# Side-chain requirements for a minibinder against a Peptoniphilus kinase

A helical binder docking against β-strands has to fit its side chains among the exposed aromatic and aliphatic groups of the sheet, while also accommodating the charges and backbone groups around them. Serine/threonine-protein kinase B from Peptoniphilus posed this problem for a 74-residue minibinder. The target sequence used here may represent a single domain of the protein.

Target sequence: MQTHPHRGRLRDLRGRDFSKQTLVGADFSDADLSHAWFAESNLTGADFSRALLREANFRGANLTNADISGADLYGAVMEDAVLTGIKSDEYTRFFRLHCPETGAFIGYKRCFDHRLVTLYIPADARRSSATLPSCRADKAFVVSITDFEHMRRFDEAISLVDGDFVYRRGEMVYANNYNPDRWRDSTGGIHFWMTKEEAFRY

Starting binder sequence: SSRLQGKLAEIKPKLQKWFDENPEGKGDTVAIAIEMQIHINALQKEIGVSDQEAFRYVVDVLDQIKDKEGFRLD

The two are predicted to dock like this:
């Protein structure tokens, strides 16, 4: 079944603060928990099935054996959470890696002066993503640098977040401090997106 | 070298043919990357250039193909 069942009535728990609580086995199924706070809570075995968890904060939470089947985790904070035995399924959104798990692929990045950098991420590159469309790699090759309409070509582009980081057409770039912790997605790495639209919106 | 130039002359029509035959592949970033990897590997193995050099040569060939149709790698 491709369609998700969560379009039914959702319990409204938006923005609620459940931080630092013992909530073992709690039933949060079919809840709208967007922007809810769960930091440092014990959520062992909690049922989040089909919940909206957009931008929910699970920093340091214990989600051991919790169920996020069918849940939407867009922008959820998962830093330092314990995810041992967490259950997800094919309807869970924004939990699985947003880029290919193995192999080489093409990614995109917007740089200063509205320049689109097209990147080749080689098969042996480390890669990760958290709960947002942005991804990180430890290395990449610069295929091309253009405007978004592909009317102009450029030899160089400067990173929006690090003015000393320059992409040069036909050259490899390496992350200075690649962070292998998937859930710290604002940290070291060559940031990229899987589509031009995603890269444009950043 | 003449071996390098000969290999690049082999790669260009293969890349052109691949893109001509794979209109869906223009949007398939994995398929495009695999095709590039094939030629990168061939340059490294047969000519002995570094990863960086092989990648640069393949990119330069891709630029030549793009000029025919305003083609973009996407």
């Amino acid at each position: 079944m491709q369609t998700h069942p969560h379009r039914g009535r959702l319990r409204d728990l938006r923005g609620r603060d459940f931080s630092k609580q013992t909530l073992v086995g709690a039933d949060f199924s079919d809840a709208d928990l967007s922007h809810a706070w769960f930091a440092e809570s014990n959520l062992t075995g909690a049922d989040f099935s089909r919940a909206l968890l957009r931008e929910a904060n699970f920093r340091g939470a214990n989600l051991t054996n919790a169920d996020i089947s069918g849940a939407d985790l867009y922008g959820a904070v998962m830093e330092d959470a314990v995810l041992t035995g967490i259950k997800s399924d094919e309807y869970t959104r924004f939990f699985r890696l947003h880029c290919p798990e193995t192999g080489a692929f093409i990614g995109y990045k917007r740089c200063f002066d509205h320049r689109l950098v097209t990147l080749y991420i080689p098969a042996d590159a480390r890669r990760s993503s958290a709960t947002l469309p942005s991804c990180r790699a430890d290395k990449a090759f610069v295929v091309s640098i253009t405007d978004f309409e592909h009317m102009r070509r450029f030899d160089e582009a400067i990173s929006l977040v690090d003015g000393d980081f320059v992409y040069r057409r036909g050259e490899m770039v390496y992350a200075n401090n690649y962070n292998p912790d998937r859930w710290r997605d604002s940290t070291g790495g060559i940031h990229f997106w899987m589509t031009k639209e995603e890269a444009f919106r950043y | 070298s003449s071996r390098l130039q000969g290999k690049l002359a082999e790669i260009k029509p293969k890349l052109q043919k691949w893109f001509d035959e794979n209109p869906e592949g223009k949007g398939d970033t994995v398929a495009i990357a695999i095709e590039m990897q094939i030629h990168i590997n061939a340059l490294q193995k047969e000519i002995g250039v570094s990863d960086q050099e092989a990648f640069r040569y393949v990119v330069d060939v891709l630029d030549q193909i793009k000029d025919k149709e305003g083609f973009r790698l996407d």

All structures and binding changes came from computational prediction, and none was measured. Each mutant was made from the running best and compared with it. Positions up to 74 refer to the binder, and every target residue mentioned is numbered 100 or above.

## Helices 3 and 4 against the target strands

T29V was predicted to weaken binding. In the starting design, T29 on binder helix 3 lay against target I106 and Y108, whereas the valine mutant could not be placed reliably on the target. Valine has nearly the shape of threonine, with a methyl in place of the hydroxyl, and the contacts did not explain why this exchange was unfavorable.

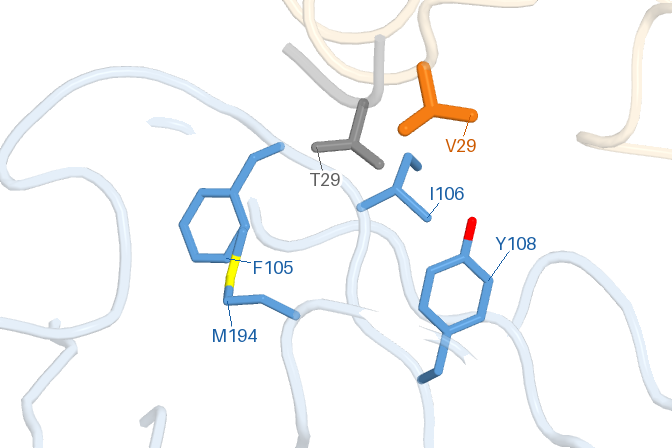
T29V is shown near target F105, I106 and Y108, with the old side chain in gray, the new one in orange and target residues in blue. In every panel, a dashed line is a polar contact in that particular model; only those that persist from model to model count as bonds in the text.

D63Y, on helix 4, left predicted affinity about the same. The aspartate had formed a salt bridge with target R169, and the tyrosine instead made a hydrogen bond to the backbone of target V143. Contacts also appeared elsewhere, including a backbone hydrogen bond from binder L73 to target S144. These gains may have offset the lost ion pair, and the starting design remained the running best.

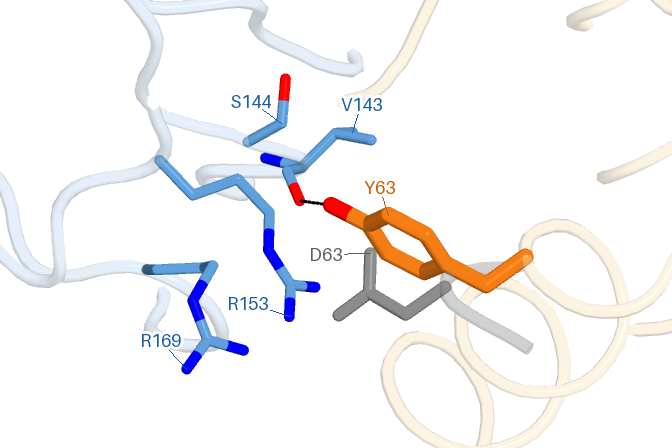
D63Y is shown with target V143, S144, R153 and R169.

A33I was predicted to impair binding. The methyl group of A33, on helix 3, nestled among target A104, F105 and Y120, and with isoleucine there the model found no dependable binding mode. The helix probably approached the target too closely at this point to admit a larger, branched side chain.

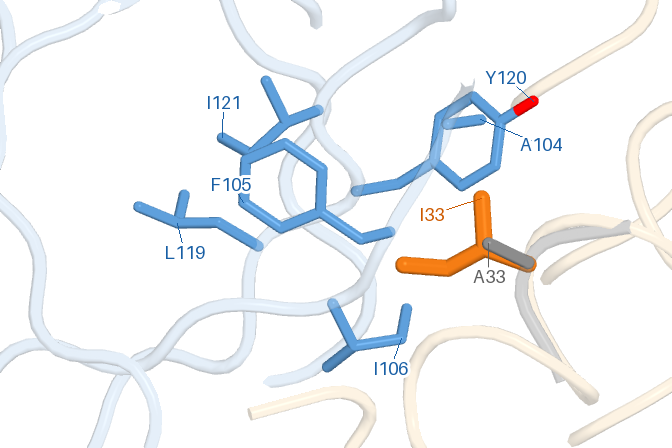
The A33I mutant is laid onto the earlier design's pose, near target A104, F105, I106 and Y120.

I34N/F55I was predicted to stabilize the complex greatly and became the running best. On helix 3, I34 had made no consistent target contact, whereas N34 hydrogen-bonded to the backbone of target A104. On helix 4, F55 had reached target Y120, F141, V142, V143 and G170, while the smaller I55 touched only Y120 and F141. Binder A33 and Q37 gained backbone hydrogen bonds to Y120, and Q37 also bonded to the backbone of target A123, although the D63 salt bridge with R169 was lost.

The new amide may have anchored helix 3, or reduced bulk at position 55 may have let both helices settle around Y120. Because the mutations were made together, neither could be credited alone, and both were carried forward.

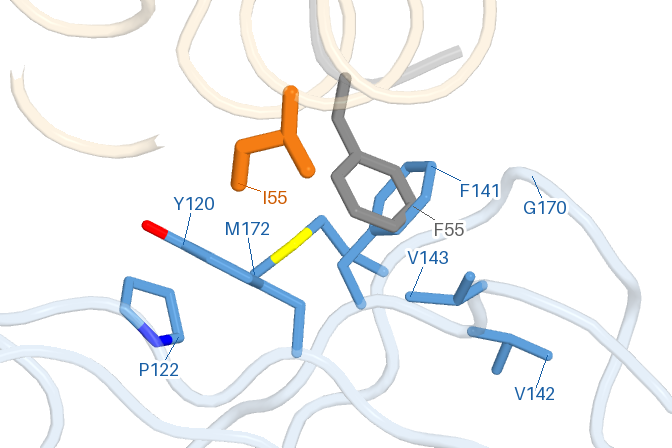
F55I is shown with target Y120, F141, V142, V143 and G170.

## The surface around target Y120 and the P122–D124 loop

Predicted affinity was much lower for Q37M. On helix 3, Q37 had hydrogen-bonded to target Y120 and to the backbone of A123, whereas methionine only grazed these residues and A104. The hydrogen bonds from binder A33 and N34 disappeared as well, and new nonpolar contacts at T29 and V59 did not compensate. Methionine is similar in length to glutamine but lacks its amide, which suggested that this group supported the polar network along the helix.

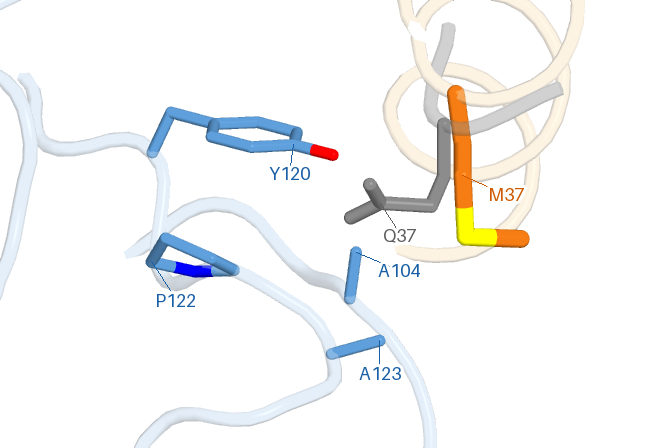
Q37M is shown with target A104, Y120, P122 and A123.

I40R was predicted to destabilize the complex severely. I40, one turn farther along helix 3, had rested on the ring of target Y120, and the arginine mutant gave no trustworthy docked structure. A long, charged side chain was probably a poor substitute for a compact hydrocarbon here, since shielding a guanidinium group from water is costly without a partner.

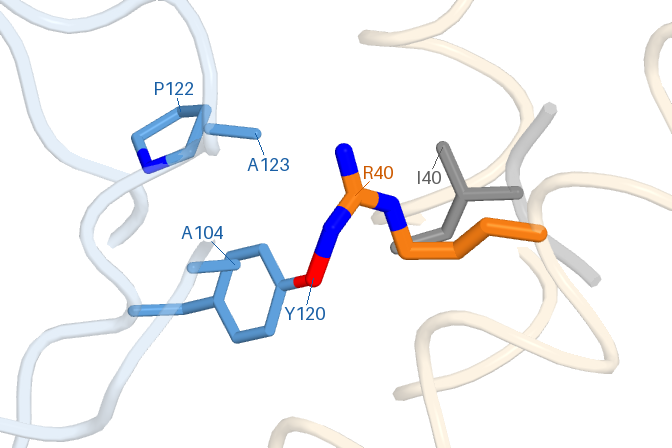
I40R is shown beside target Y120, with A104, P122 and A123.

D51Y, on helix 4, was predicted to be very harmful. D51 had sat near target D124, placing negative charges close together. Tyrosine removed that pairing and leaned on target P122, but the binder shifted, and A33, N34 and Q37 lost hydrogen bonds to the target. Accommodating the ring apparently cost more at helix 3 than relief of the repulsion returned.

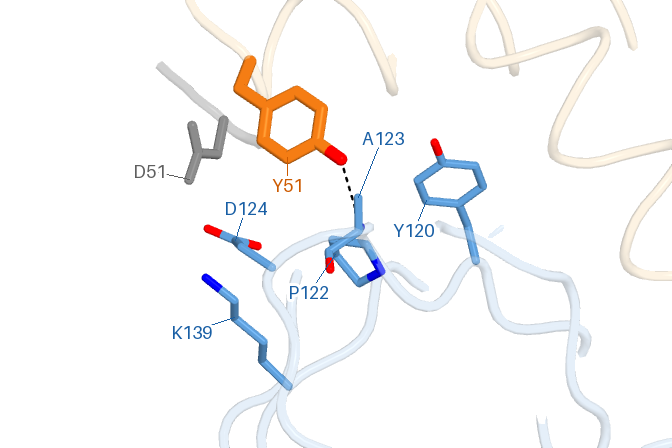
D51Y is shown with target P122, D124 and K139.

Q37R/L73E was predicted to weaken binding sharply. R37 made only glancing contact with target G103, A104, Y120 and A123 and reproduced none of the glutamine's hydrogen bonds. In the binder's C-terminal loop, L73 had lain against target I106 and V143, whereas E73 merely brushed K196. The binder moved, and the hydrogen bonds from A33 and N34 were lost. The result at position 37 resembled that of Q37M, but placing a charge at a nonpolar contact could also have contributed.

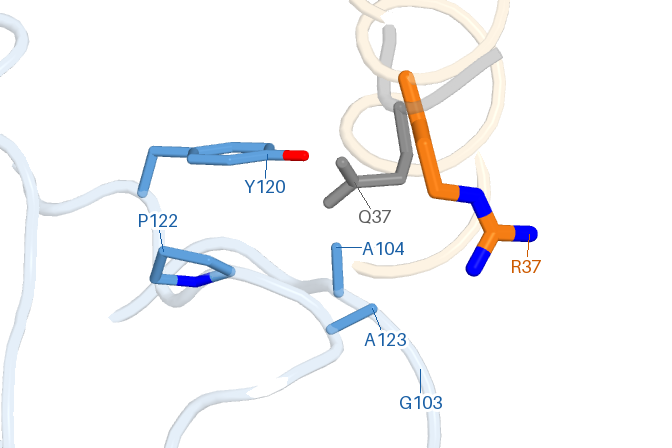
Q37R is shown with target G103, A104, Y120 and A123.

## Helix 4 and the C-terminal loop

V59L/D74K was predicted to be harmless but offered no advantage, so it was not retained. On helix 4, the longer leucine turned marginal contacts with target F141 and V143 into firmer packing. At the C terminus, D74 had formed a salt bridge with target R153, a hydrogen bond to S144 and backbone hydrogen bonds to H150 and K196. K74 made only a backbone hydrogen bond to R153. A gain at one site may have balanced a loss at the other, or both may have mattered little.

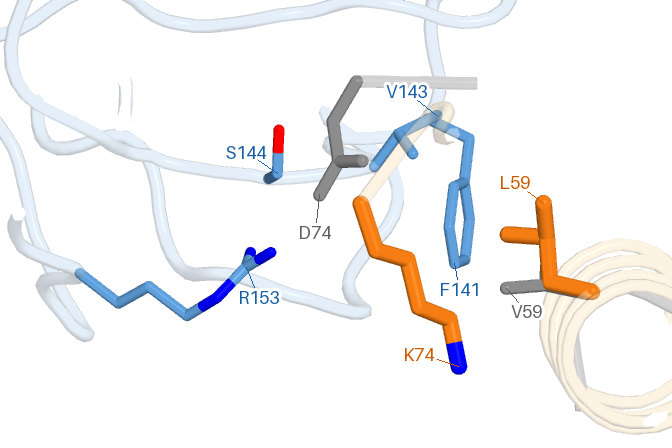
D74K and V59L are shown with target F141, V143, S144 and R153, with the old binder laid onto the new pose.

## Binder positions facing the target loops

D51Q was predicted to improve binding and joined the running best. Where the aspartate had faced the like charge of target D124, glutamine hydrogen-bonded to both D124 and K139 and rested against P122. A neutral amide can donate a hydrogen bond to a carboxylate and accept one from an ammonium group, which plausibly suited a site bordered by opposite charges.

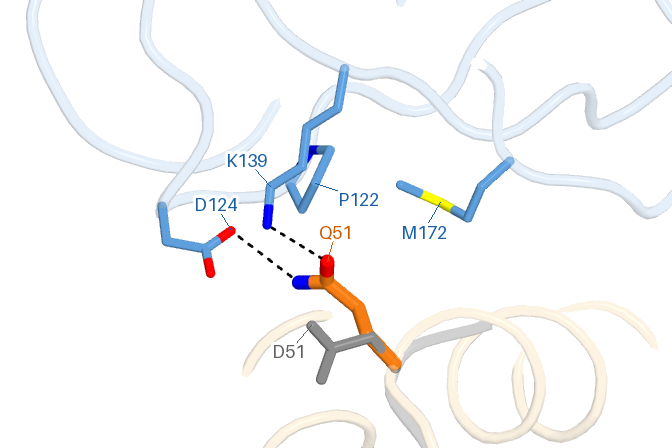
D51Q is shown with target P122, D124, K139 and M172.

With V30T, predicted affinity was essentially unchanged. V30, on helix 3, had only skimmed target P100, A104 and F105. Threonine packed against F105, and binder A33 gained a contact with target I106. This apparently peripheral position tolerated a polar group of similar size, but valine was kept.

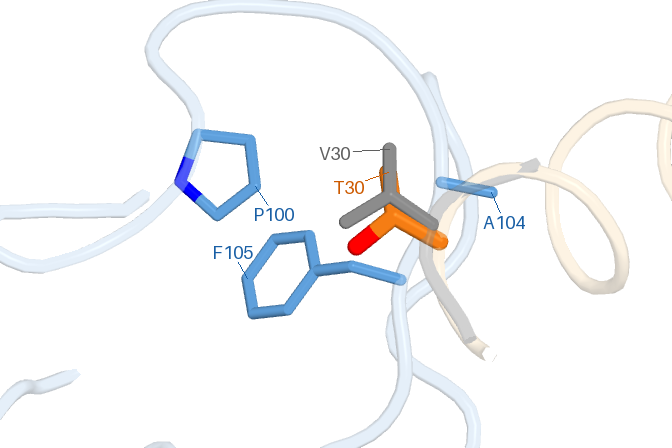
V30T is shown with target P100, A104 and F105.

Q51K was predicted to impair binding severely. Lysine formed a salt bridge with target D124 but gave up the glutamine's contacts with P122 and K139. Binder A33 and N34 lost their hydrogen bonds to the target, although T29 and V59 gained packing. The nearby positive charge of K139 may have disfavored lysine, and the new ion pair evidently did not make up for the disturbance to helix 3.

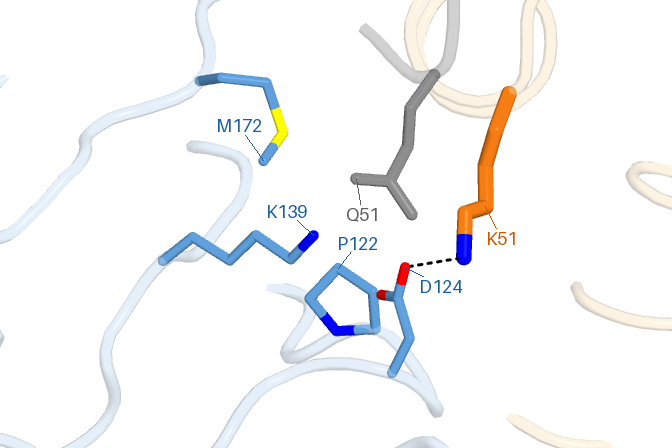
Q51K is shown near target D124 and K139, with P122 and M172.

Predicted affinity was lower for Q51E. Glutamate formed a salt bridge with target K139 but brought a negative charge back beside D124, and binder N34 and D74 lost some of their contacts. Because glutamate and glutamine have nearly the same shape, this comparison pointed to charge as the likely cause. Either sign at position 51 met a like charge on the target, and Q51 stayed in the running best.

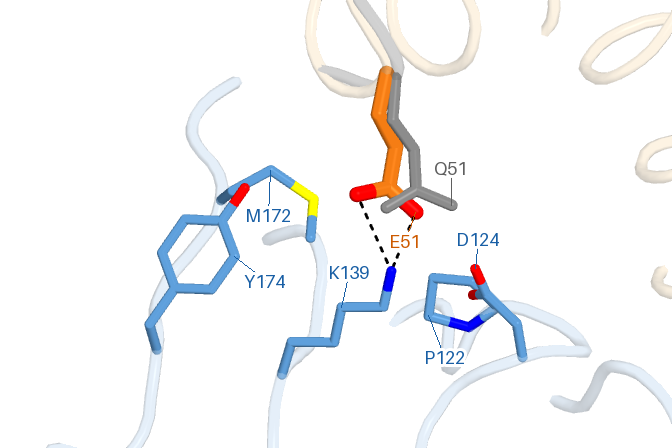
Q51E is shown with target P122, D124, K139 and Y174.

## Helix 2, outside the contact surface

G25A was predicted to strengthen binding and was carried forward. Neither glycine nor alanine at this position in helix 2 made a persistent target contact, although binder V59 gained packing against target V143. Alanine favors helical structure more than glycine does, so the mutation may have steadied the binder's fold. The contacts alone did not establish the cause.

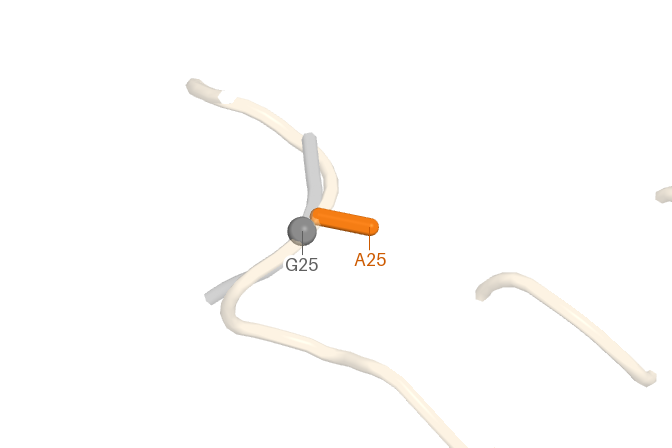
G25A is shown in the binder, with no target residue close enough to be drawn.

## The nonpolar face formed by target I106, Y120 and F141

I55E was predicted to destabilize the complex greatly. I55 had packed against the aromatic rings of target Y120 and F141, and no convincing placement emerged for the glutamate mutant. Burying a carboxylate against these rings would probably strip it of water without supplying a countercharge.

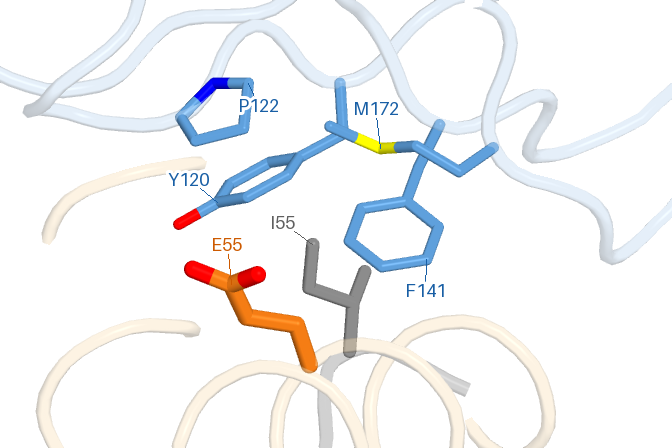
I55E is shown with target Y120, P122, F141 and M172.

For A33E, predicted affinity was far lower. Alanine had fitted against target A104, F105 and Y120 while its backbone hydrogen-bonded to Y120, and with glutamate the binding mode became uncertain. Together with A33I, this suggested that the site had little room for a larger side chain, with buried charge perhaps adding a further penalty.

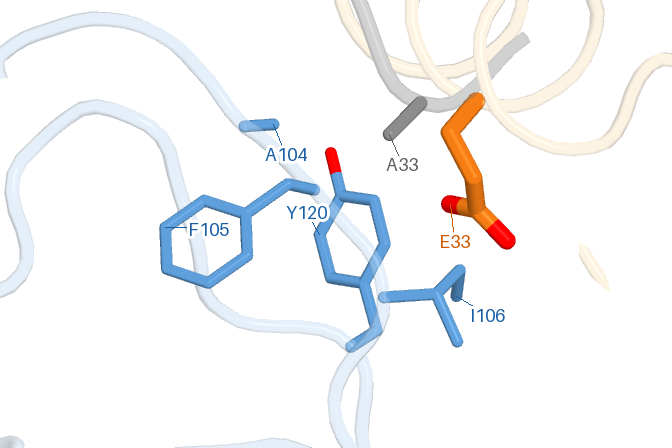
A33E is shown with target A104, F105, I106 and Y120.

T29I was predicted to be neutral for binding and was not retained. Isoleucine lay against target I106, as threonine had. Elsewhere, binder R72 gained a hydrogen bond to target H150 but approached the like charge of K196, while V59 and L73 lost contacts. The threonine hydroxyl therefore seemed dispensable, and the poorer result for T29V remained unexplained.

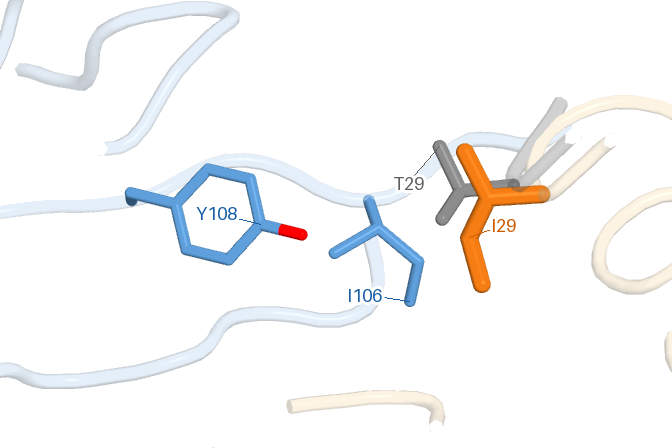
T29I is shown with target I106 and Y108.

M36I/I55W was predicted to be highly harmful. M36 on helix 3 and I55 on helix 4 had both touched target Y120, with I55 also contacting F141, and the double mutant could not be docked with confidence. Tryptophan may have crowded the aromatic surface, consistent with the gain seen when F55I accompanied I34N. Replacing flexible methionine with β-branched isoleucine could also have spoiled the fit, and the two effects were not separated.

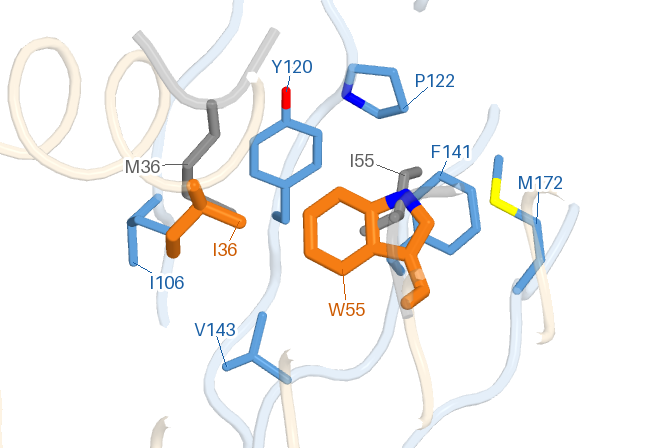
I55W and M36I are shown with target I106, Y120, F141 and V143.

## The complete interface

The best design overall was G25A/I34N/D51Q/F55I. Its predicted affinity was much higher than that of the starting design, and its interface was modelled with confidence.

Final binder sequence: SSRLQGKLAEIKPKLQKWFDENPEAKGDTVAIANEMQIHINALQKEIGVSQQEAIRYVVDVLDQIKDKEGFRLD

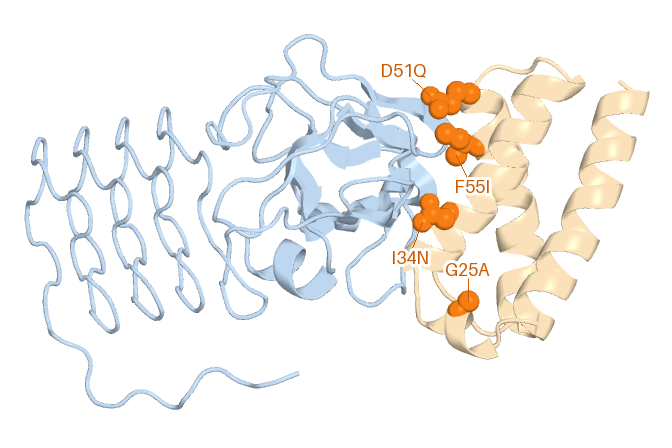
The whole final complex is shown with the target in pale blue, the binder in pale orange and the side chains that differ from the start as orange spheres.

The predictions favored a compact nonpolar core around target Y120 and F141, with alanine at binder position 33 and medium-sized hydrophobic side chains at 36, 40, 55 and 59. Beside that core they favored neutral amides: N34 toward the backbone of target A104, Q37 toward Y120 and the backbone of A123, and Q51 between D124 and K139. The benefit of N34 and I55 was established only as a pair. Away from the contact surface, alanine was preferred to glycine at position 25. Positions 30 and 63 each tolerated a substitution, as did 59 and 74 together, while position 29 accepted isoleucine but not valine.

The predictions disfavored enlarging position 33, placing a charge at 33, 40 or 55, replacing the amide at 37, and putting either a charge or an aromatic ring at 51. Large aromatics at 55 also appeared unfavorable, although that evidence came only from double mutants. Once the hydrogen bonds from helix 3 to target A104 and Y120 had formed, every mutant that lost them had much lower predicted affinity, even when it gained packing or a salt bridge elsewhere.